Biochemist: This site on ClpS, the ATP-dependent Clp protease adapter protein from Alphaproteobacteria, mixes charged side chains with aromatic and aliphatic ones. How can an antibody Fv cover the greasy parts without stranding a charge away from water?

The target sequence is MSDIFSAADKPSTIERPKDETRPKLARPRLHKVILLNDDYTPREFVVMLLKAEFGMNEPQALGVMLTAHRRGACVVAVFPRDVAETKSARASDAARAKGYPLMFTTEPEE

The starting Fv is VH: EVQLVQSGAEVKKPGESLKISCKGSGYTFTRYAIGWVRQMPGKGLEWMGIIFIKVNLIRYSPSFQGQVTISADKSITTAYLQWSSLKASDTAMYYCARSGGGGRSRAFHLWGQGTLVTVSS VL: DIVMTQTPLSSPVTLGQPASISCRSSQSLADIDDDNFLSWLQQRPGQPPRLLIYEASNRYSGVPDRFSGSGAGTDFTLKISRVEAEDVGVYYCMQSRQIPVTFGGGTKVEIK

Predicted structure:
Amino acid sequence: MSDIFSAADKPSTIERPKDETRPKLARPRLHKVILLNDDYTPREFVVMLLKAEFGMNEPQALGVMLTAHRRGACVVAVFPRDVAETKSARASDAARAKGYPLMFTTEPEE
Amino acid sequence: EVQLVQSGAEVKKPGESLKISCKGSGYTFTRYAIGWVRQMPGKGLEWMGIIFIKVNLIRYSPSFQGQVTISADKSITTAYLQWSSLKASDTAMYYCARSGGGGRSRAFHLWGQGTLVTVSS
Amino acid sequence: DIVMTQTPLSSPVTLGQPASISCRSSQSLADIDDDNFLSWLQQRPGQPPRLLIYEASNRYSGVPDRFSGSGAGTDFTLKISRVEAEDVGVYYCMQSRQIPVTFGGGTKVEIK
Repeated sequence: MSDIFSAADKPSTIERPKDETRPKLARPRLHKVILLNDDYTPREFVVMLLKAEFGMNEPQALGVMLTAHRRGACVVAVFPRDVAETKSARASDAARAKGYPLMFTTEPEE
Repeated sequence: EVQLVQSGAEVKKPGESLKISCKGSGYTFTRYAIGWVRQMPGKGLEWMGIIFIKVNLIRYSPSFQGQVTISADKSITTAYLQWSSLKASDTAMYYCARSGGGGRSRAFHLWGQGTLVTVSS
Repeated sequence: DIVMTQTPLSSPVTLGQPASISCRSSQSLADIDDDNFLSWLQQRPGQPPRLLIYEASNRYSGVPDRFSGSGAGTDFTLKISRVEAEDVGVYYCMQSRQIPVTFGGGTKVEIK
């Protein structure tokens, strides 16, 4: 015997109506949106794009741009997978529409 | 041995087509852009355009838009410059040059040896 | 398009003496973090161009320290502190601040 007593009794409360609904269930995995530095996109465009697409203020956007310049890449934001992929694609497409090679990618946060 | 090796000299007549090549070796081809530069005999350098390999984005100088085609084949690490109908005024040396890669600069730090194209009747 | 104006067209120099080449752009080449997208190239007779200086003042790997670049904004200078015989050739400035990339007209350095 080594019986360890579990101490926690929960008050019985309202039952939760657990529908027989379907399988969903895994909590969403978060994904990073990553800005990749390139050597041609104007830096002022990068700052403007970060403000417009990711809601950054100017100090935040400048900090992200400078980090990507120095390190080759910088994490911009973290979202559930579908949102991260959508925002990454939209930001990359906006750069392409202006004829710039700027690219955003995603990867799992873990 | 990081290098760009261009195809050999060409002698052509007006109206003929031509495709010249620039093979990159010794590095990851898709991490860089390849630009094309013309030098007419006895003249300076003229930027023709650039291909950003990773995203397959091509930008031309306005002076060359519609006059040439820039392309690349990633599987054989080769960029191309192509004319559908050569003119005598296309007689020049053509260089490819590598730019970019990891945020270092927009400079052309690696050049091919050049391809001399002569177009004459 | 950014116009690049280079002077002089020709610079005959006595061996061992300095040379100075000027380049002016029609628009600022500085980005918002003050980097200047100006390069200097050397083309020796019969050879492809070779990068000497990038971002206005940084010597590229393998370039002798007698070459130096300076300037910002719209005015840039390449200096050769002591010209040697192998420095004969044509020197170009190049802006890559925006597409289309444009070059200066070139400066021929020669020994007199």

Structural biologist: We can compare variants with a reference, the best design up to that point. All structures and changes in binding here are computed, not measured. H: and L: mark the antibody's heavy and light chains, and target residues have no prefix. Numbering runs sequentially along each chain.

Biochemist: What does H:F52H + H:S105G do?

Structural biologist: H:Phe52 in CDR-H2 rests against Tyr40 and Pro101, while H:Ser105 in CDR-H3 grazes Asp39. Predicted binding is essentially unchanged, so the reference stays. Histidine keeps the same partners, suggesting that another flat ring can serve here. The glycine makes no lasting contact.

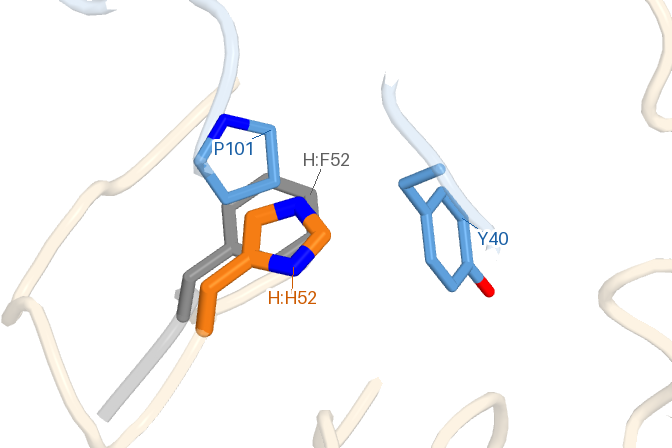
H:F52H beside Tyr40 and Pro101, with the old side chain gray, the new one orange and target residues blue. Throughout, dashed lines are the polar contacts of just the one model drawn; the description keeps to bonds found in a majority of the models.

Biochemist: And H:V55I + H:G101A?

Structural biologist: H:Val55 in CDR-H2 touches Arg96, Pro101 and Met103, and the backbone of H:Gly101 in CDR-H3 hydrogen-bonds to Asp39. The modelled interface deteriorates. No reliable pose emerges, so contacts cannot tell us which enlargement is responsible.

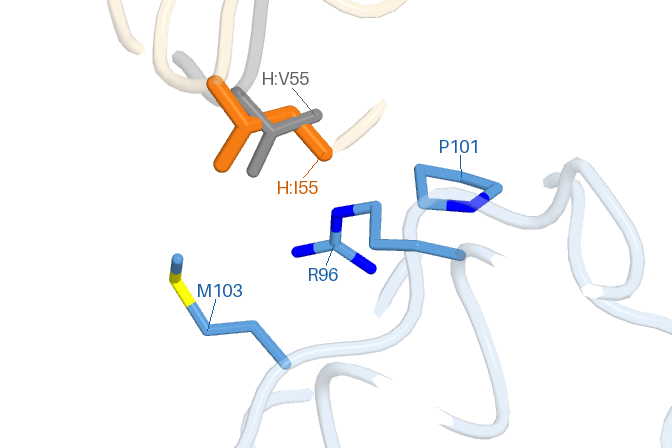
H:V55I with Arg96, Pro101 and Met103.

Biochemist: What about H:L57D alone?

Structural biologist: H:Leu57 in CDR-H2 lies against Tyr100 and Pro101. The mutation is predicted to diminish binding sharply. The new geometry is uncertain, but aspartate probably pays to shed water beside rings that offer no compensating charge.

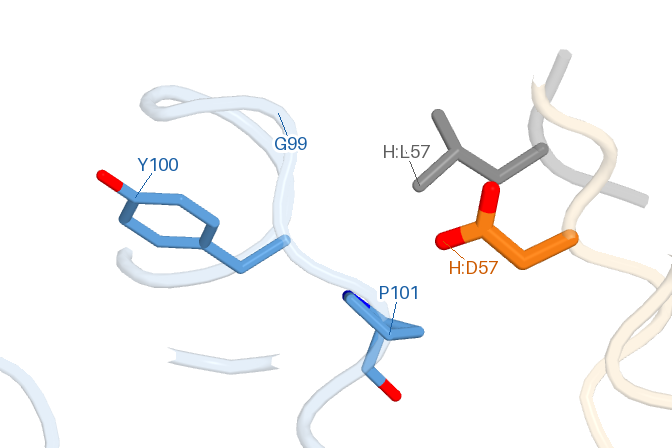
H:L57D with Gly99, Tyr100 and Pro101.

Biochemist: On the light chain, how does L:F37Y + L:R97K fare?

Structural biologist: L:Phe37 in CDR-L1 brushes Arg43, and L:Arg97 in CDR-L3 forms a salt bridge with Glu44. The modelled interface holds about level, and neither mutation is kept. Tyrosine hydrogen-bonds to Arg43 while lysine loses the bridge, so gain and loss may cancel.

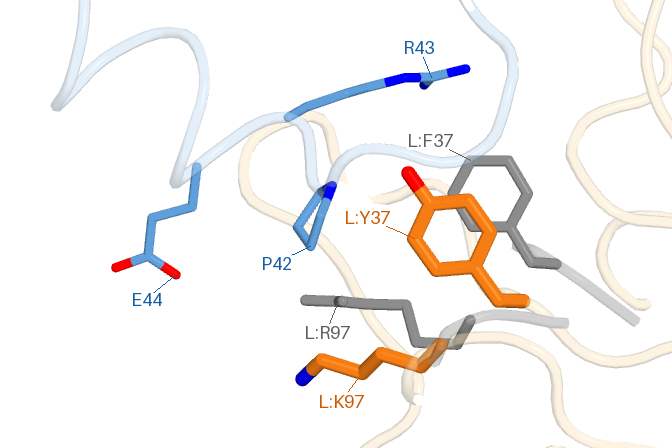
L:F37Y + L:R97K with Pro42, Arg43 and Glu44.

Biochemist: What happens with L:I99Y?

Structural biologist: L:Ile99 in CDR-L3 contacts Tyr40. Tyrosine is predicted to boost binding, and this variant becomes the reference. The new ring meets Tyr100 instead. Elsewhere, H:Ala33 gains packing and a backbone hydrogen bond with Tyr40, and H:Arg59 bonds to the Lys98 backbone, although H:Arg106 loses its bond to the Asp39 backbone. A larger, aromatic side chain may fill this space better.

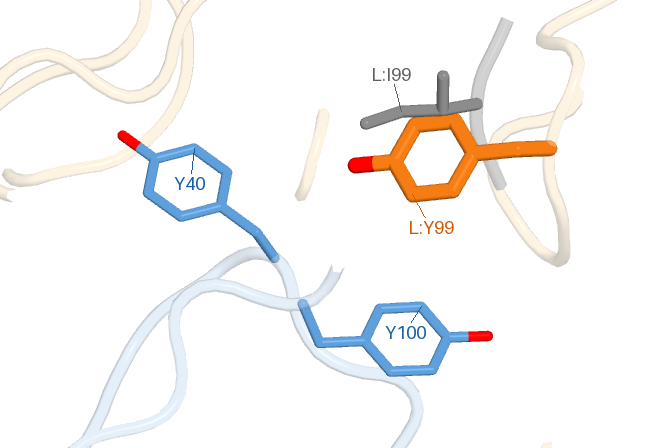
L:I99Y with Tyr40 and Tyr100.

Biochemist: From there, H:S99R + L:D31Y?

Structural biologist: H:Ser99 in CDR-H3 hydrogen-bonds through its backbone to Tyr40. L:Asp31 in CDR-L1 leans on Arg43 and bonds to the backbones of Arg43 and Glu44, despite the glutamate's like charge. The modelled interface deteriorates badly, with no dependable pose. Bulky replacements could crowd either spot.

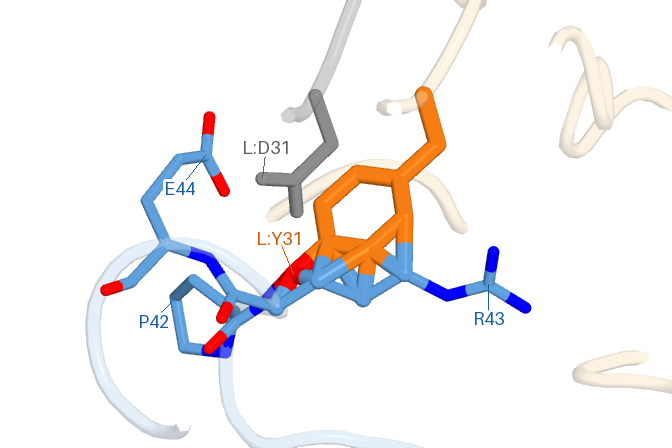
L:D31Y with Pro42, Arg43 and Glu44.

Biochemist: How about L:Y99F + L:V101I?

Structural biologist: L:Tyr99 sits against Tyr100, while its CDR-L3 neighbour L:Val101 has no stable target contact. The modelled interface improves, and both mutations enter the reference. Phenylalanine settles against Tyr40, which the isoleucine just reaches. H:Ile50 now packs against Tyr40, H:Ser99 hydrogen-bonds to it, and H:Val55 meets Met103, while the recently gained H:Ala33 and H:Arg59 interactions go. Together, the mutations may give Tyr40 a snugger nonpolar surround.

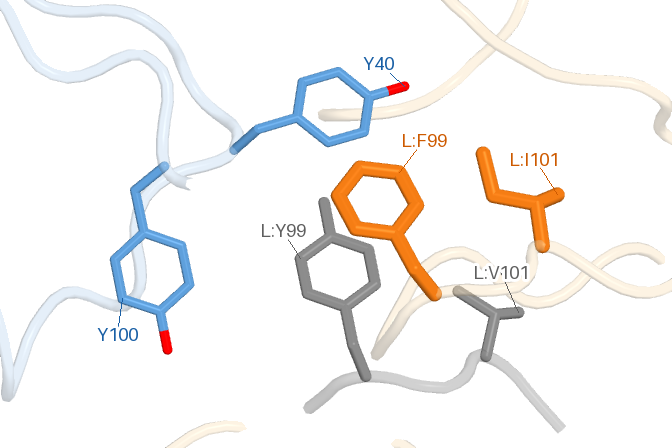
L:Y99F + L:V101I with Tyr40 and Tyr100.

Biochemist: What comes of H:R104H + L:D33Q?

Structural biologist: H:Arg104 in CDR-H3 skims Asp39, and L:Asp33 in CDR-L1 makes a salt bridge with Arg43. The pair is predicted to boost binding and is carried forward. Histidine has no persistent contact, but glutamine lies along Arg43, Met65 and Leu66. With L:Asp31 and L:Asp35 nearby to balance Arg43, packing may be worth more than another charge, though the heavy-chain mutation could also contribute.

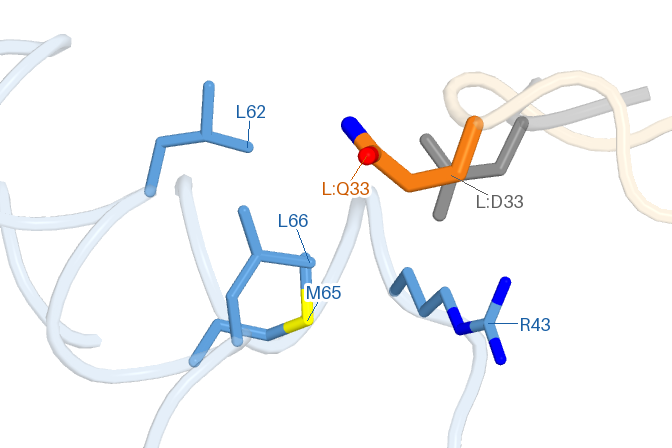
L:D33Q with Arg43, Leu62, Met65 and Leu66.

Biochemist: And H:F52E + L:I32Y?

Structural biologist: H:Phe52 covers Tyr40 and Pro101, and L:Ile32 in CDR-L1 rests on Arg43 and Glu44. Predicted binding diminishes greatly, and the antibody cannot be placed with confidence. Unlike histidine, glutamate swaps a ring for a negative charge, which probably suits this patch poorly. Tyrosine may also be too large for its position.

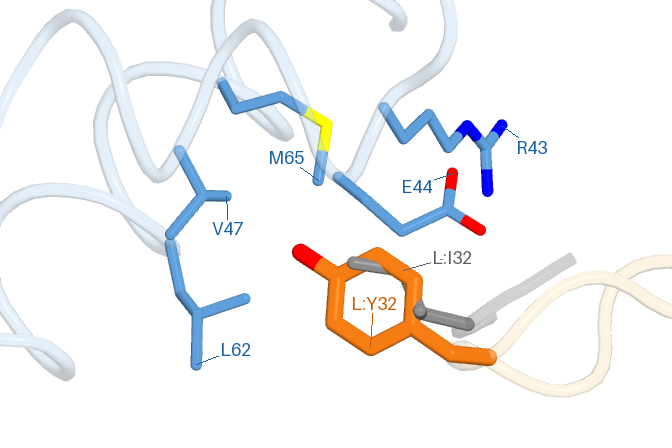
L:I32Y with Arg43, Glu44, Val47, Leu62 and Met65.

Biochemist: What is the effect of H:R106P + L:Q33R?

Structural biologist: H:Arg106 in CDR-H3 packs against and hydrogen-bonds with both Asp39 and Tyr40, while L:Gln33 touches Arg43, Met65 and Leu66. The modelled interface deteriorates severely. Proline only grazes Asp39, and H:Gly101 loses its bond there. The new arginine lies against Leu62, Met65 and Leu66, and gains elsewhere, including a backbone bond between H:Gly103 and His69, do not compensate. Proline, short and lacking an amide hydrogen, plausibly disrupts CDR-H3, but positive charge near Arg43 could hurt too.

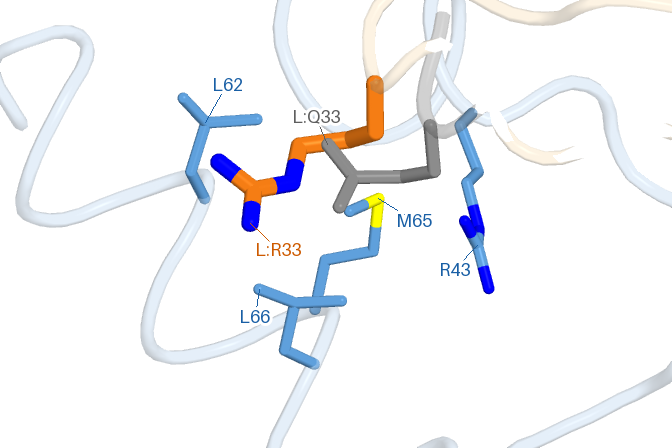
L:Q33R with Arg43, Leu62, Met65 and Leu66.

Biochemist: How does H:H104Y + L:Q33I compare?

Structural biologist: H:His104 has no regular target partner, and L:Gln33 again starts against Arg43, Met65 and Leu66. The modelled interface improves, making this the reference. Isoleucine contacts Arg43 and Leu66, while the tyrosine finds no lasting partner. H:Arg59 gains packing with Gly99, and H:Lys54 leaves Leu36. Isoleucine may suit the leucine and the arginine's hydrocarbon stem, although its effect is not isolated.

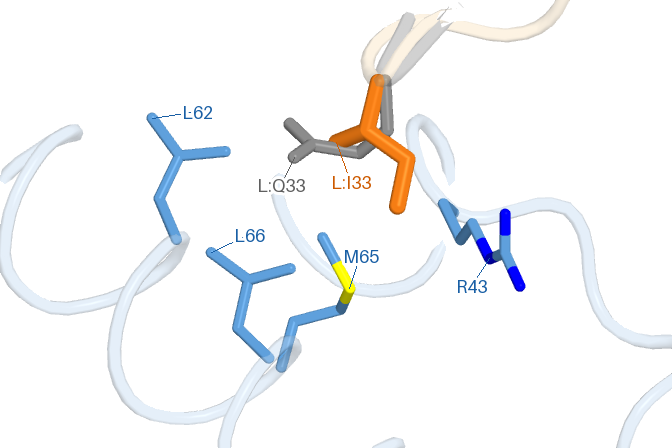
L:Q33I with Arg43, Leu62, Met65 and Leu66.

Biochemist: What about H:G100R + H:F108L, both in CDR-H3?

Structural biologist: H:Gly100 lightly touches Asp39 and Tyr40, and H:Phe108 brushes Tyr40. This variant is predicted to diminish binding steeply. Neither replacement holds a target contact. The backbone bond to Asp39 passes from H:Gly101 to H:Gly103, and CDR-H2 loses some packing with Met103 and Arg96. The original residues may matter by shaping the loop.

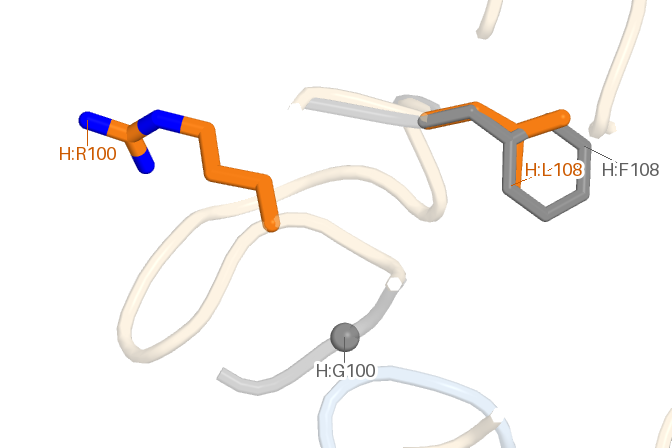
H:G100R + H:F108L, with the old binder laid onto the new pose and no target residue near enough to draw.

Biochemist: What does H:V55I do by itself?

Structural biologist: H:Val55 still meets Arg96, Pro101 and Met103. Predicted binding stays about the same, so valine remains. Isoleucine keeps those partners, and the extra carbon seems tolerated. That casts suspicion on H:G101A in the earlier pair, although the reference has since changed.

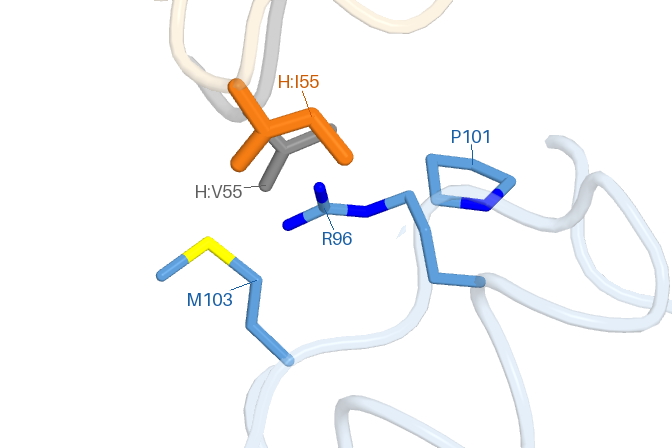
H:V55I with Arg96, Pro101 and Met103.

Biochemist: And L:D31L + L:R97P?

Structural biologist: L:Asp31 now forms a salt bridge with Arg43, as L:Arg97 does with Glu44. The modelled interface deteriorates drastically. Neither new residue engages the target steadily, and H:Leu57 and H:Arg59 lose some packing. Lost charge pairing is a likely cause. However, the lysine variant gave up the Glu44 bridge without a net predicted penalty, so removing the aspartate or constraining CDR-L3 with proline may matter more.

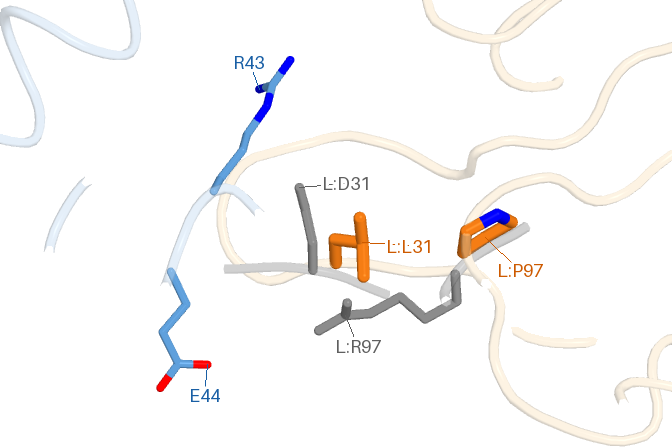
L:D31L + L:R97P with Arg43 and Glu44.

Biochemist: What follows from H:I50V + H:S105N?

Structural biologist: H:Ile50 in CDR-H2 presses against Tyr40, and H:Ser105 just reaches Asp39. These mutations are predicted to diminish binding. Valine loses the Tyr40 contact, as does L:Phe99, and asparagine merely skims Arg43. Tyr40 picks up other heavy-chain contacts, but the shorter side chain may loosen its nonpolar enclosure. The asparagine's share is unresolved.

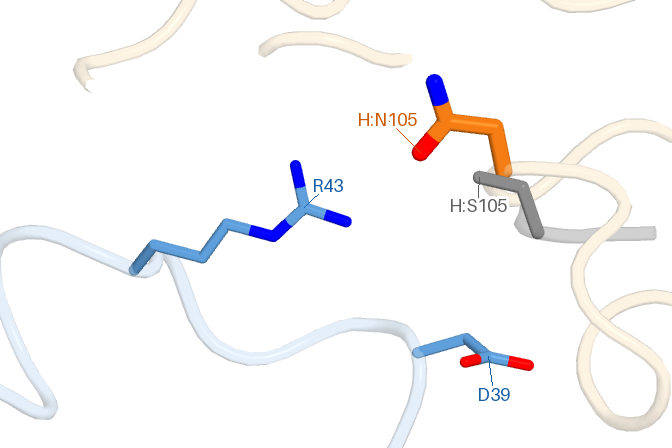
H:S105N with Asp39 and Arg43.

Biochemist: How does L:F37A + L:F99V turn out?

Structural biologist: L:Phe37 makes glancing contact with Arg43, and L:Phe99 lies against Tyr40. Here the modelled interface deteriorates. Alanine has no stable contact, and although valine still reaches Tyr40, H:Ile50 and H:Ser99 lose their hold on it. One or both rings probably brace the surrounding interface.

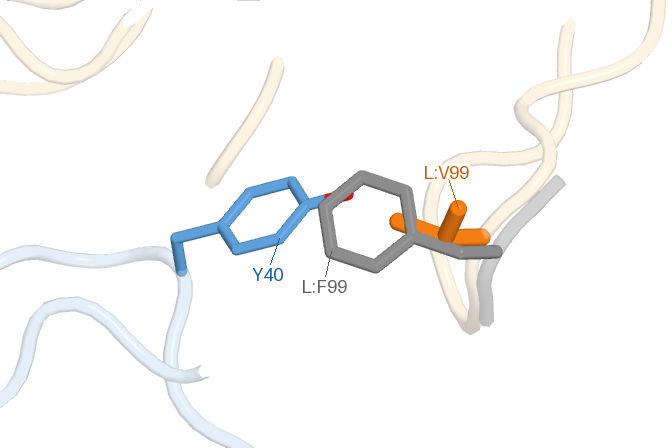
L:F99V with Tyr40.

Biochemist: Which design comes out best overall?

Structural biologist: It is the reference carrying H:R104Y + L:D33I + L:I99F + L:V101I relative to the start. Its predicted binding is far better than the starting Fv's, and its interface is modelled with confidence.

Its sequence is VH: EVQLVQSGAEVKKPGESLKISCKGSGYTFTRYAIGWVRQMPGKGLEWMGIIFIKVNLIRYSPSFQGQVTISADKSITTAYLQWSSLKASDTAMYYCARSGGGGYSRAFHLWGQGTLVTVSS VL: DIVMTQTPLSSPVTLGQPASISCRSSQSLADIIDDNFLSWLQQRPGQPPRLLIYEASNRYSGVPDRFSGSGAGTDFTLKISRVEAEDVGVYYCMQSRQFPITFGGGTKVEIK

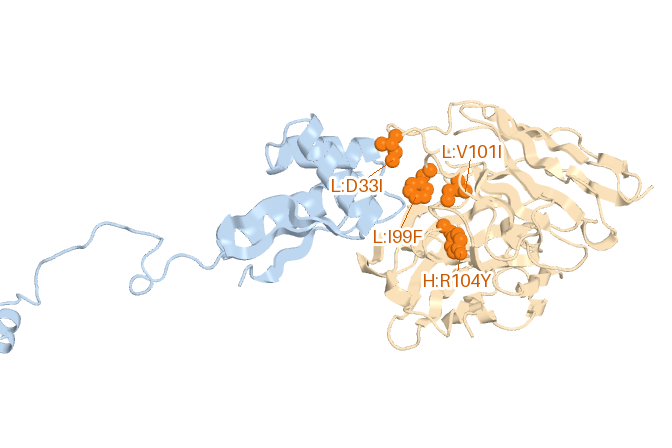
The whole final complex, with the target pale blue, the binder pale orange and side chains that differ from the start as orange spheres.

Biochemist: So what does this target want from a binder?

Structural biologist: The predictions favor enclosing Tyr40 with nonpolar side chains: H:Ile50, L:Ile101 and rings such as H:Phe52 and L:Phe99. H:Ser99, H:Gly101 and H:Arg106 supply hydrogen bonds to the Asp39 and Tyr40 loop, while the patch around Pro101 suits aliphatic residues like H:Val55 and H:Leu57. On the helical side, they favor L:Asp31 and L:Asp35 opposite Arg43 and L:Arg97 opposite Glu44, with L:Ile32 and L:Ile33 adding uncharged packing that extends to Leu66.

They argue against acidic residues facing Pro101 and, less directly because those mutations come in pairs, against trimming the side chains around Tyr40, enlarging H:Ser99, H:Gly100 or H:Gly101, and replacing H:Arg106 or L:Arg97 with proline.